Side-chain replacements in a minibinder against FliS

The target was the bacterial flagellar secretion chaperone FliS.

Target sequence: MKDGYTAYQTANIDTADQGKLILIAYDVAIKHCRLALEIFADRTKAEERTKHLFKVQDAVAELMGALRLDVGDIAKNLYRLYEYMNWRLVNAGIKQKPEHVQEVLGYLTDLRGAWKDAVESIKAQKKVSMDNGQPASIAVSG

Starting binder: MRRRRDEAEKKLVRVLRRLLRQAGIRLDSDGDDDEQAEELAKLLESILAQMRADDDDRERLRRRR

Computed backbone of the complex, before any changes:
Amino acid sequence: MKDGYTAYQTANIDTADQGKLILIAYDVAIKHCRLALEIFADRTKAEERTKHLFKVQDAVAELMGALRLDVGDIAKNLYRLYEYMNWRLVNAGIKQKPEHVQEVLGYLTDLRGAWKDAVESIKAQKKVSMDNGQPASIAVSG
Amino acid sequence: MRRRRDEAEKKLVRVLRRLLRQAGIRLDSDGDDDEQAEELAKLLESILAQMRADDDDRERLRRRR
Repeated sequence: MKDGYTAYQTANIDTADQGKLILIAYDVAIKHCRLALEIFADRTKAEERTKHLFKVQDAVAELMGALRLDVGDIAKNLYRLYEYMNWRLVNAGIKQKPEHVQEVLGYLTDLRGAWKDAVESIKAQKKVSMDNGQPASIAVSG
Repeated sequence: MRRRRDEAEKKLVRVLRRLLRQAGIRLDSDGDDDEQAEELAKLLESILAQMRADDDDRERLRRRR
């Protein structure tokens, strides 16, 4: 199962909206948390559960890769939360603890909502856009 | 226009702080809510700057299709 992953590398390059990719990664992670929870206790589906947990971890890794840790402590704190989530998911699979997956699902859901608002806020500013008050390029040349 | 960081960035900072506390993860910095909100705003700006740079370079990648 690699349809969306392969597509963004080869065919979906024409969209170029990285902010949207962040939200898509959250949606993938949330979906697979829910799918893993649905089958969590079914031992005949342990392999399927593991695949879902891997997809969550993969999506979280995409989110970690988008972080610029040199921005400051907030980026480092977010990175630590993502590390914790992945560690919880690994332990959920090994120790059969669905409450760890439920915890991660809650974090992803809350973070996604806040990220969506932040991304939309910045996009709206770009629409109003133009270098009206800030960039040196306006006031410089004659 | 100087108002690029708004309620949305502050909300994300508050959500992150709450989740870190729930997870038992200590914050690296405990002091400056304004600074953390500005750091998050910079993170968002860098993502958007990547989007613009990718848009610029990725138009050439589209020619590969």

All structures and binding effects described here were computed, and none was measured.

1. R4H/S46V left predicted binding essentially unchanged from the starting binder, which remained the template. Position 4, in the binder's first helix, only grazed target Ser121 as either arginine or histidine. In the second helix, valine at 46 reached target Arg68 more fully than serine had, while binder Val13 lost contact with target Ile74.

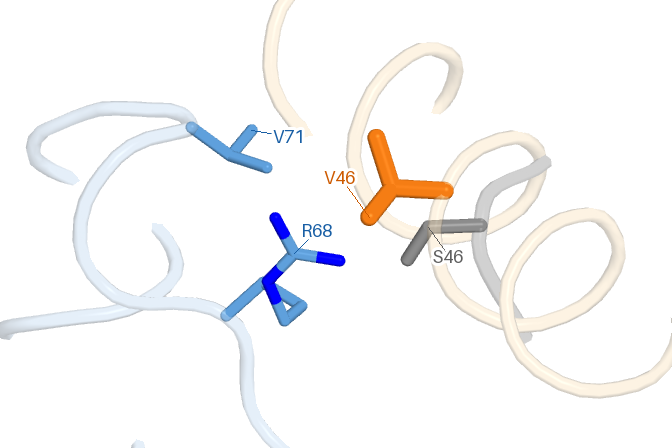
S46V beside target Arg68 and Val71, with the old side chain in gray, the new one in orange and target residues in blue. Here and below, any dashes link polar atoms that lie close in one sampled model; only those that persist from model to model count as bonds in the text.

2. A8Q/L20Y ranked lower than the template and was dropped. In the first helix, binder Ala8 had rested against target Asp117, and binder Leu20 against target Asn77 and Leu81. Both replacements added bulk and polarity at occupied sites, so crowding is plausible, but the complex could not be modelled reliably enough to implicate either.

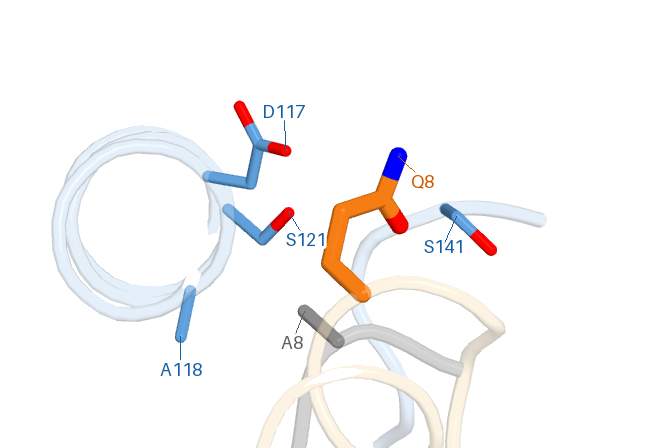
A8Q with target Asp117, Ala118, Ser121 and Ser141.

3. With A8I/R18M/D55S/R58H, predicted binding was reduced, and the template was kept. No dependable arrangement of the complex emerged. Isoleucine put a branched side chain where alanine had met target Asp117, and methionine could not preserve the salt bridge from binder Arg18 to target Asp110. These seem likelier causes than the third-helix replacements at 55 and 58, where there had been no stable contact.

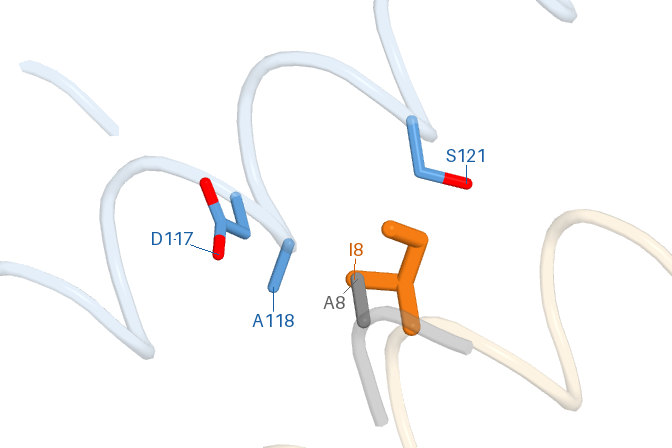
A8I with target Asp117, Ala118 and Ser121.

4. R3A/I25L made no clear difference to predicted affinity and was not adopted. Binder position 3 made no lasting contact in either form. In the loop after the first helix, binder Ile25 had lain against target Arg80, Leu81 and Tyr84, whereas leucine retained only Tyr84. The site apparently tolerated a reshaped aliphatic side chain of the same size.

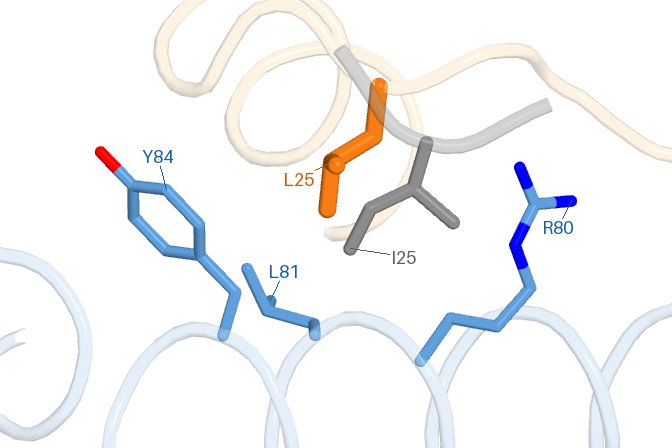
I25L with target Arg80, Leu81 and Tyr84.

5. R3Q/A8F/L20F/Q36V was expected to hurt binding and was set aside. The binder's placement became uncertain. Aromatic rings replaced smaller side chains facing target Asp117, Asn77 and Leu81, and valine shortened the second-helix residue that had touched target Ile74; binder position 3 had been free. Enlarging Ala8 or Leu20 of the binder had again accompanied a decline, although neither was changed alone.

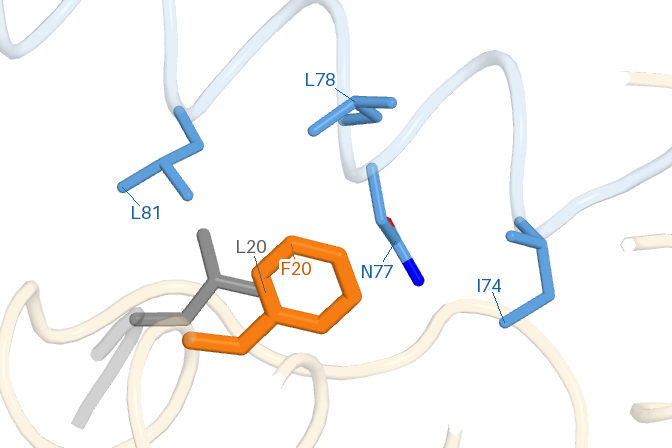
L20F with target Ile74, Asn77, Leu78 and Leu81.

6. For R18Q/A23D/Q36F/E39G, predicted affinity was much lower, and the template stayed. No reliable complex was obtained, but the former contacts suggest several liabilities. Glutamine at 18 gave up the salt bridge to target Asp110, and aspartate at 23 brought charge to where alanine had met target Tyr84 and Tyr107. Phenylalanine at 36 added bulk beside target Ile74. Glycine at 39, a poor helix former, removed the glutamate that had hydrogen-bonded to the backbone of target Asp73 and Ile74.

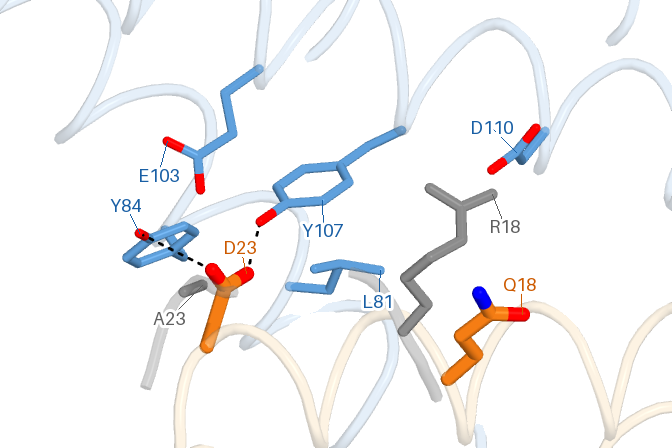
A23D and R18Q with target Leu81, Tyr84, Glu103, Tyr107 and Asp110.

7. L16D/Q50L ranked far lower and was discarded. Binder Leu16 had sat among target Ile74, Asn77, Leu78 and Leu81, whereas binder Gln50 lay in a loop without a persistent partner. The new complex could not be placed with confidence. Aspartate is the likelier cause, because burying a carboxylate in a largely hydrocarbon pocket strips away its water with little compensation.

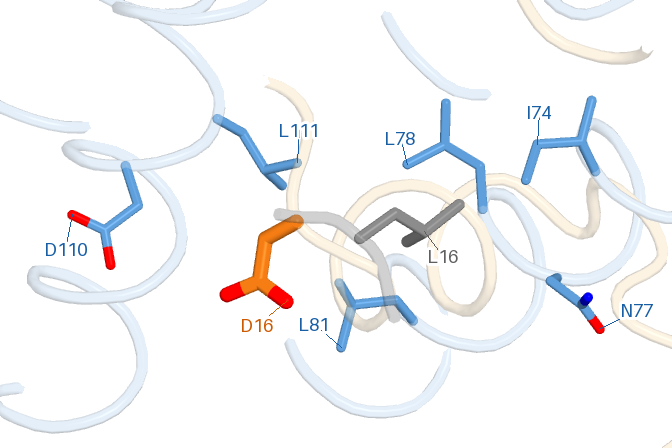
L16D, laid onto the template's pose, with target Ile74, Asn77, Leu78, Leu81, Asp110 and Leu111.

8. Predicted binding was unchanged by R5E, which was not retained. Near the start of the binder's first helix, arginine had only brushed target Gln125, and glutamate lay more closely against it. The partner was uncharged, which may explain why reversing the charge mattered so little.

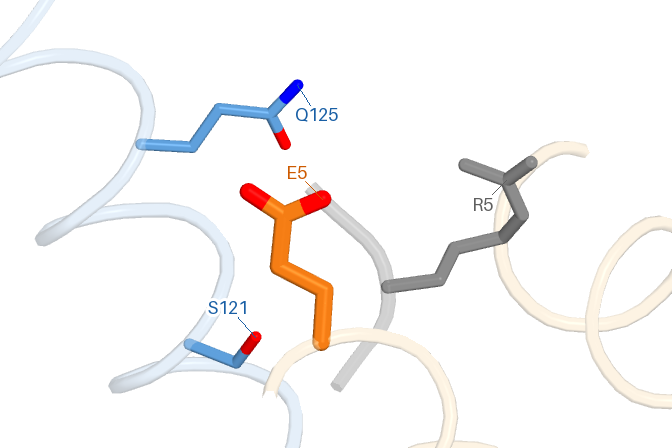
R5E with target Ser121 and Gln125, the old binder laid onto the new pose.

9. R62A/R65N ranked level with the template, which was kept. Neither arginine, near the binder's C terminus, had engaged the target consistently. Binder Ala62 remained free and Asn65 skimmed target Lys55, while binder Leu16 lost its contact with target Asn77. These two positive charges appeared dispensable.

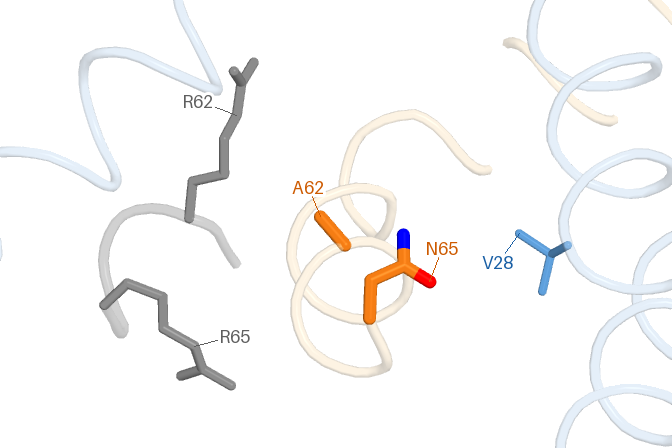
R65N and R62A near target Val28, the old binder laid onto the new pose.

10. With L27F, predicted affinity was much higher, and this design became the template. Leucine in the binder's first loop had scarcely reached target Asn77; phenylalanine lay against both Asn77 and Ile74. The broad ring probably covered a patch that leucine had left underfilled. The predicted gain came despite lost contacts from binder Ile25 to target Leu81 and from binder Leu40 to target Ile74.

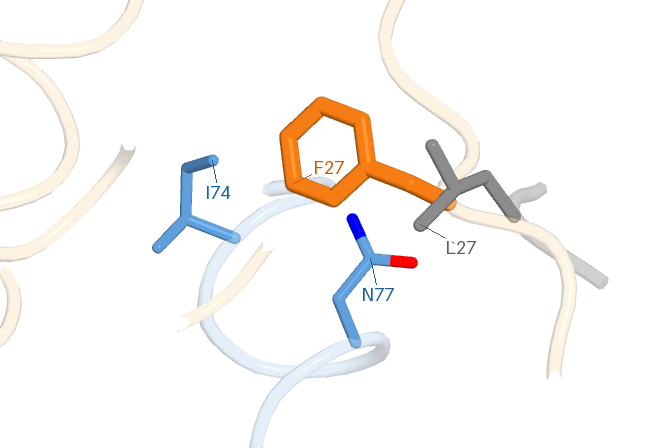
L27F with target Ile74 and Asn77.

11. E9M/S46A improved predicted binding and was carried forward. Glutamate at 9, in the first helix, had been marginally in touch with target Ser121 and Ile122. Methionine settled against target Ala118 and Ile122, a nonpolar surface plausibly better suited to an uncharged, flexible chain. Alanine at 46 met target Arg68, which serine had only approached. Binder Arg5, Leu40 and Leu43 gained contacts with target Ile122, Ile74 and Arg68, respectively, while binder Ile47 left target Trp115. The two replacements' contributions could not be separated.

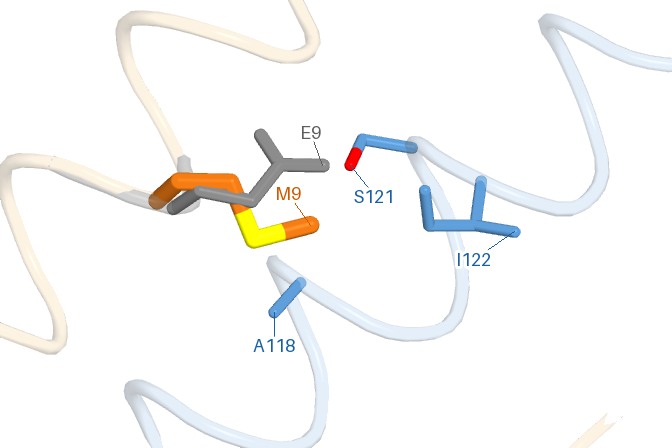
E9M with target Ala118, Ser121 and Ile122.

12. R5E/M51L was expected neither to help nor to hurt, and was left behind. Binder position 5 touched target Ser121 and Ile122 with either charge. In the second loop, leucine at 51 contacted target Gln18 and Ile22, where methionine had only grazed Gln18, and binder Gln50 gained a hydrogen bond to target Arg68. The added contacts brought no evident advantage.

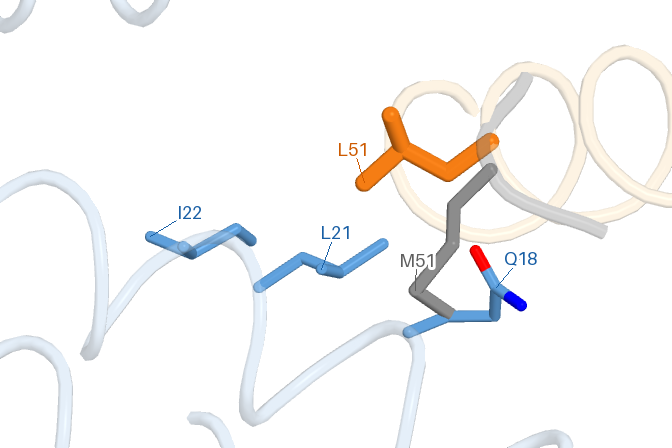
M51L with target Gln18, Leu21 and Ile22, the old binder laid onto the new pose.

13. After M1Q/R26E/L48E/D55E, predicted affinity was about the same, and the template stood. Glutamate at 48, in the second helix, met target Gln18 and hydrogen-bonded to the backbone of target Gly19, which leucine had hardly reached; glutamate at 55 brushed target Leu21. However, binder position 1 lost target Val128, and both the backbone hydrogen bond from binder residue 26 and the salt bridge from binder Asp28 to target Arg80 disappeared. Gains and losses may have cancelled.

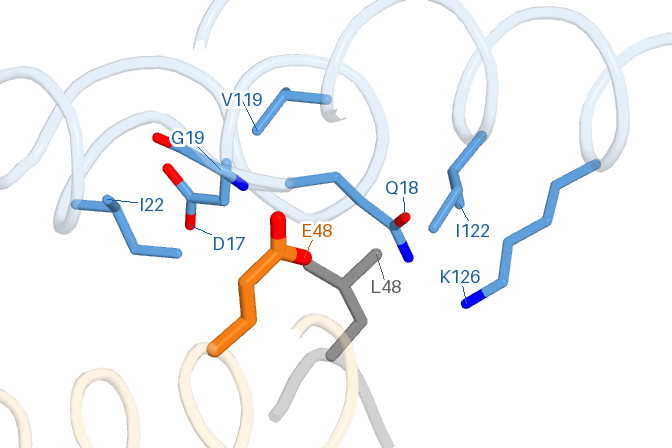
L48E with target Asp17, Gln18, Gly19, Ile22, Val119, Ile122 and Lys126.

14. D28Q/Q50N/D57A/R64I was expected to enhance affinity and became the template. Glutamine at 28 kept the backbone hydrogen bond to target Asn77 and exchanged the salt bridge with target Arg80 for a hydrogen bond. Binder Asn50 and Ala57 made only glancing contacts, with target Gln18 and Glu62, respectively.

The larger shift was in the third helix. Where arginine at 64 had found no steady partner, isoleucine lay against target Val28, Lys55, Asp58 and Ala59, with a backbone hydrogen bond to target His32. Binder Arg58 also gained hydrogen bonds to the backbone of target Ile13, Asp14 and Ala16, while binder Ala8 and Leu43 lost target Asp117 and Leu67, respectively. Docking of this helix may explain the gain, though no replacement was tested alone.

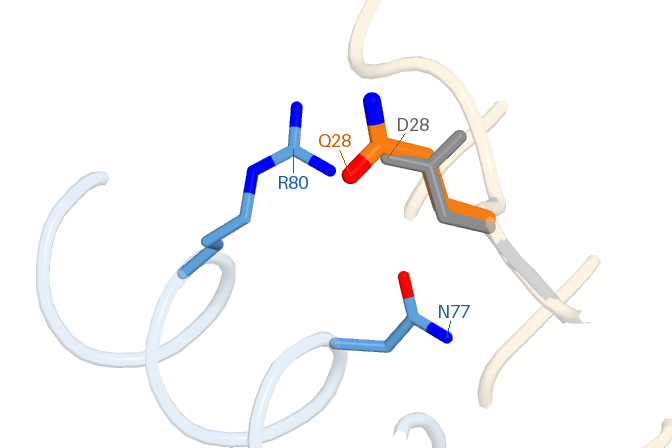
D28Q with target Asn77 and Arg80.

15. Predicted affinity was lower with I25W, and the replacement was rejected. Tryptophan touched target Arg80 and Tyr84 just as isoleucine had, but binder Val15 lost contact with target Ala114. Since leucine had been tolerated here, the bulky indole may have nudged the neighbouring helix, though the contacts do not establish this.

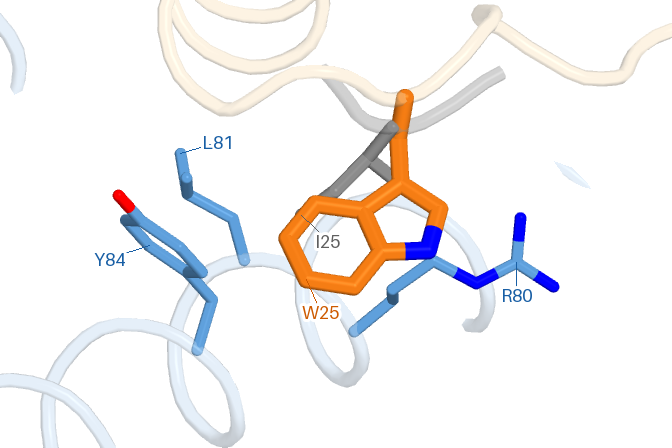
I25W with target Arg80, Leu81 and Tyr84.

16. I47V/A53G left predicted binding much as it was and was not taken up. Shortening binder residue 47 exchanged contact with target Trp115 for faint ones with target Gln18, Ile22, Ala66, Leu67 and Arg68. Glycine at loop position 53 loosened the contact with target Gln18, and binder Arg58 lost its hydrogen bond to target Asp14. The contacts do not explain why these losses were tolerated.

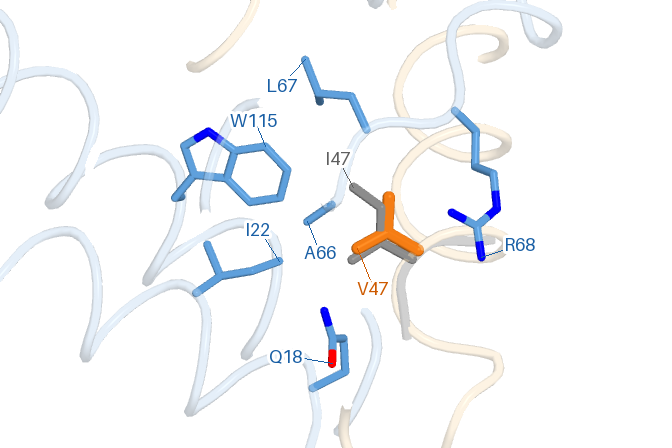
I47V with target Gln18, Ile22, Ala66, Leu67, Arg68 and Trp115.

17. Q22K had no appreciable effect on predicted affinity, so the template was retained. Glutamine and lysine both lay against target Tyr107 from the binder's first helix, suggesting that their methylene groups mattered more than their polar tips.

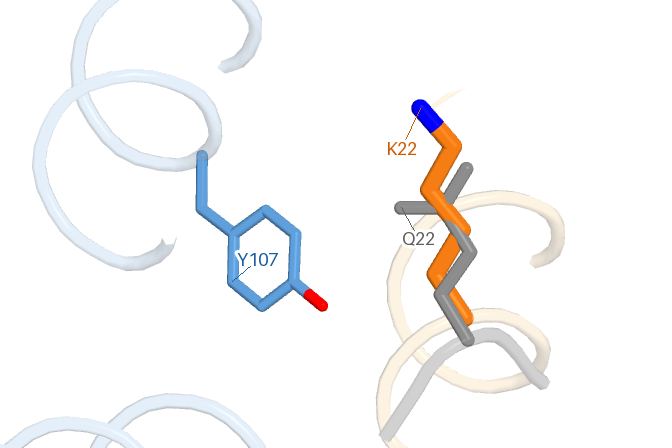
Q22K with target Tyr107.

The best overall was design 14, carrying E9M/L27F/D28Q/S46A/Q50N/D57A/R64I. It ranked far higher than the starting binder, and its interface was predicted with confidence.

Final binder: MRRRRDEAMKKLVRVLRRLLRQAGIRFQSDGDDDEQAEELAKLLEAILANMRADDDARERLRRIR

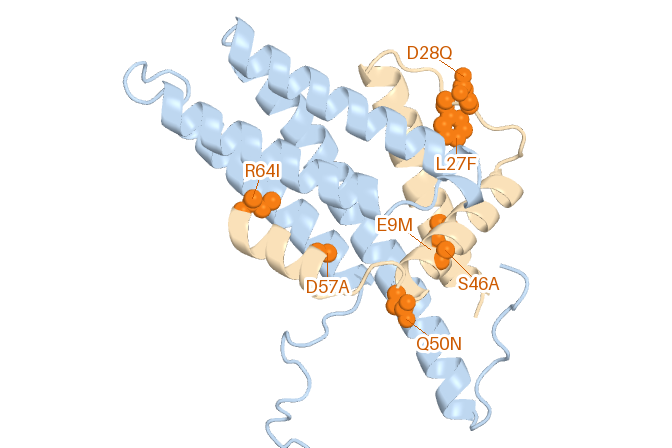
The final complex, with the target in pale blue, the binder in pale orange and side chains that differ from the start as orange spheres.

The predictions favored a nonpolar face on the binder's first helix: Leu12 against target Ala114 and Trp115, and Leu16, Leu19 and Leu20 around target Leu81, with small Ala23 beside target Tyr84 and Tyr107. Binder Leu43 and Leu44 extended this face toward target Ala75, Trp115 and Ile122. At its borders, binder Lys11 and Arg18 paired with target Asp117 and Asp110, and binder Glu39 bonded to the backbone of target Asp73 and Ile74.

The clearest preference was for phenylalanine at binder position 27, over target Ile74 and Asn77. Methionine at 9 near target Ile122, alanine at 46, glutamine at 28 near target Arg80 and isoleucine at 64 near target Val28 were favored only in combinations. Binder position 25 suited a medium-sized aliphatic residue, while 5 and 22 tolerated changes of charge.

The predictions argued against tryptophan at binder position 25. Less directly, since those designs held several replacements, they disfavored acidic residues at 16 or 23, larger side chains at 8 or 20, and loss of Arg18 or Glu39 from the binder.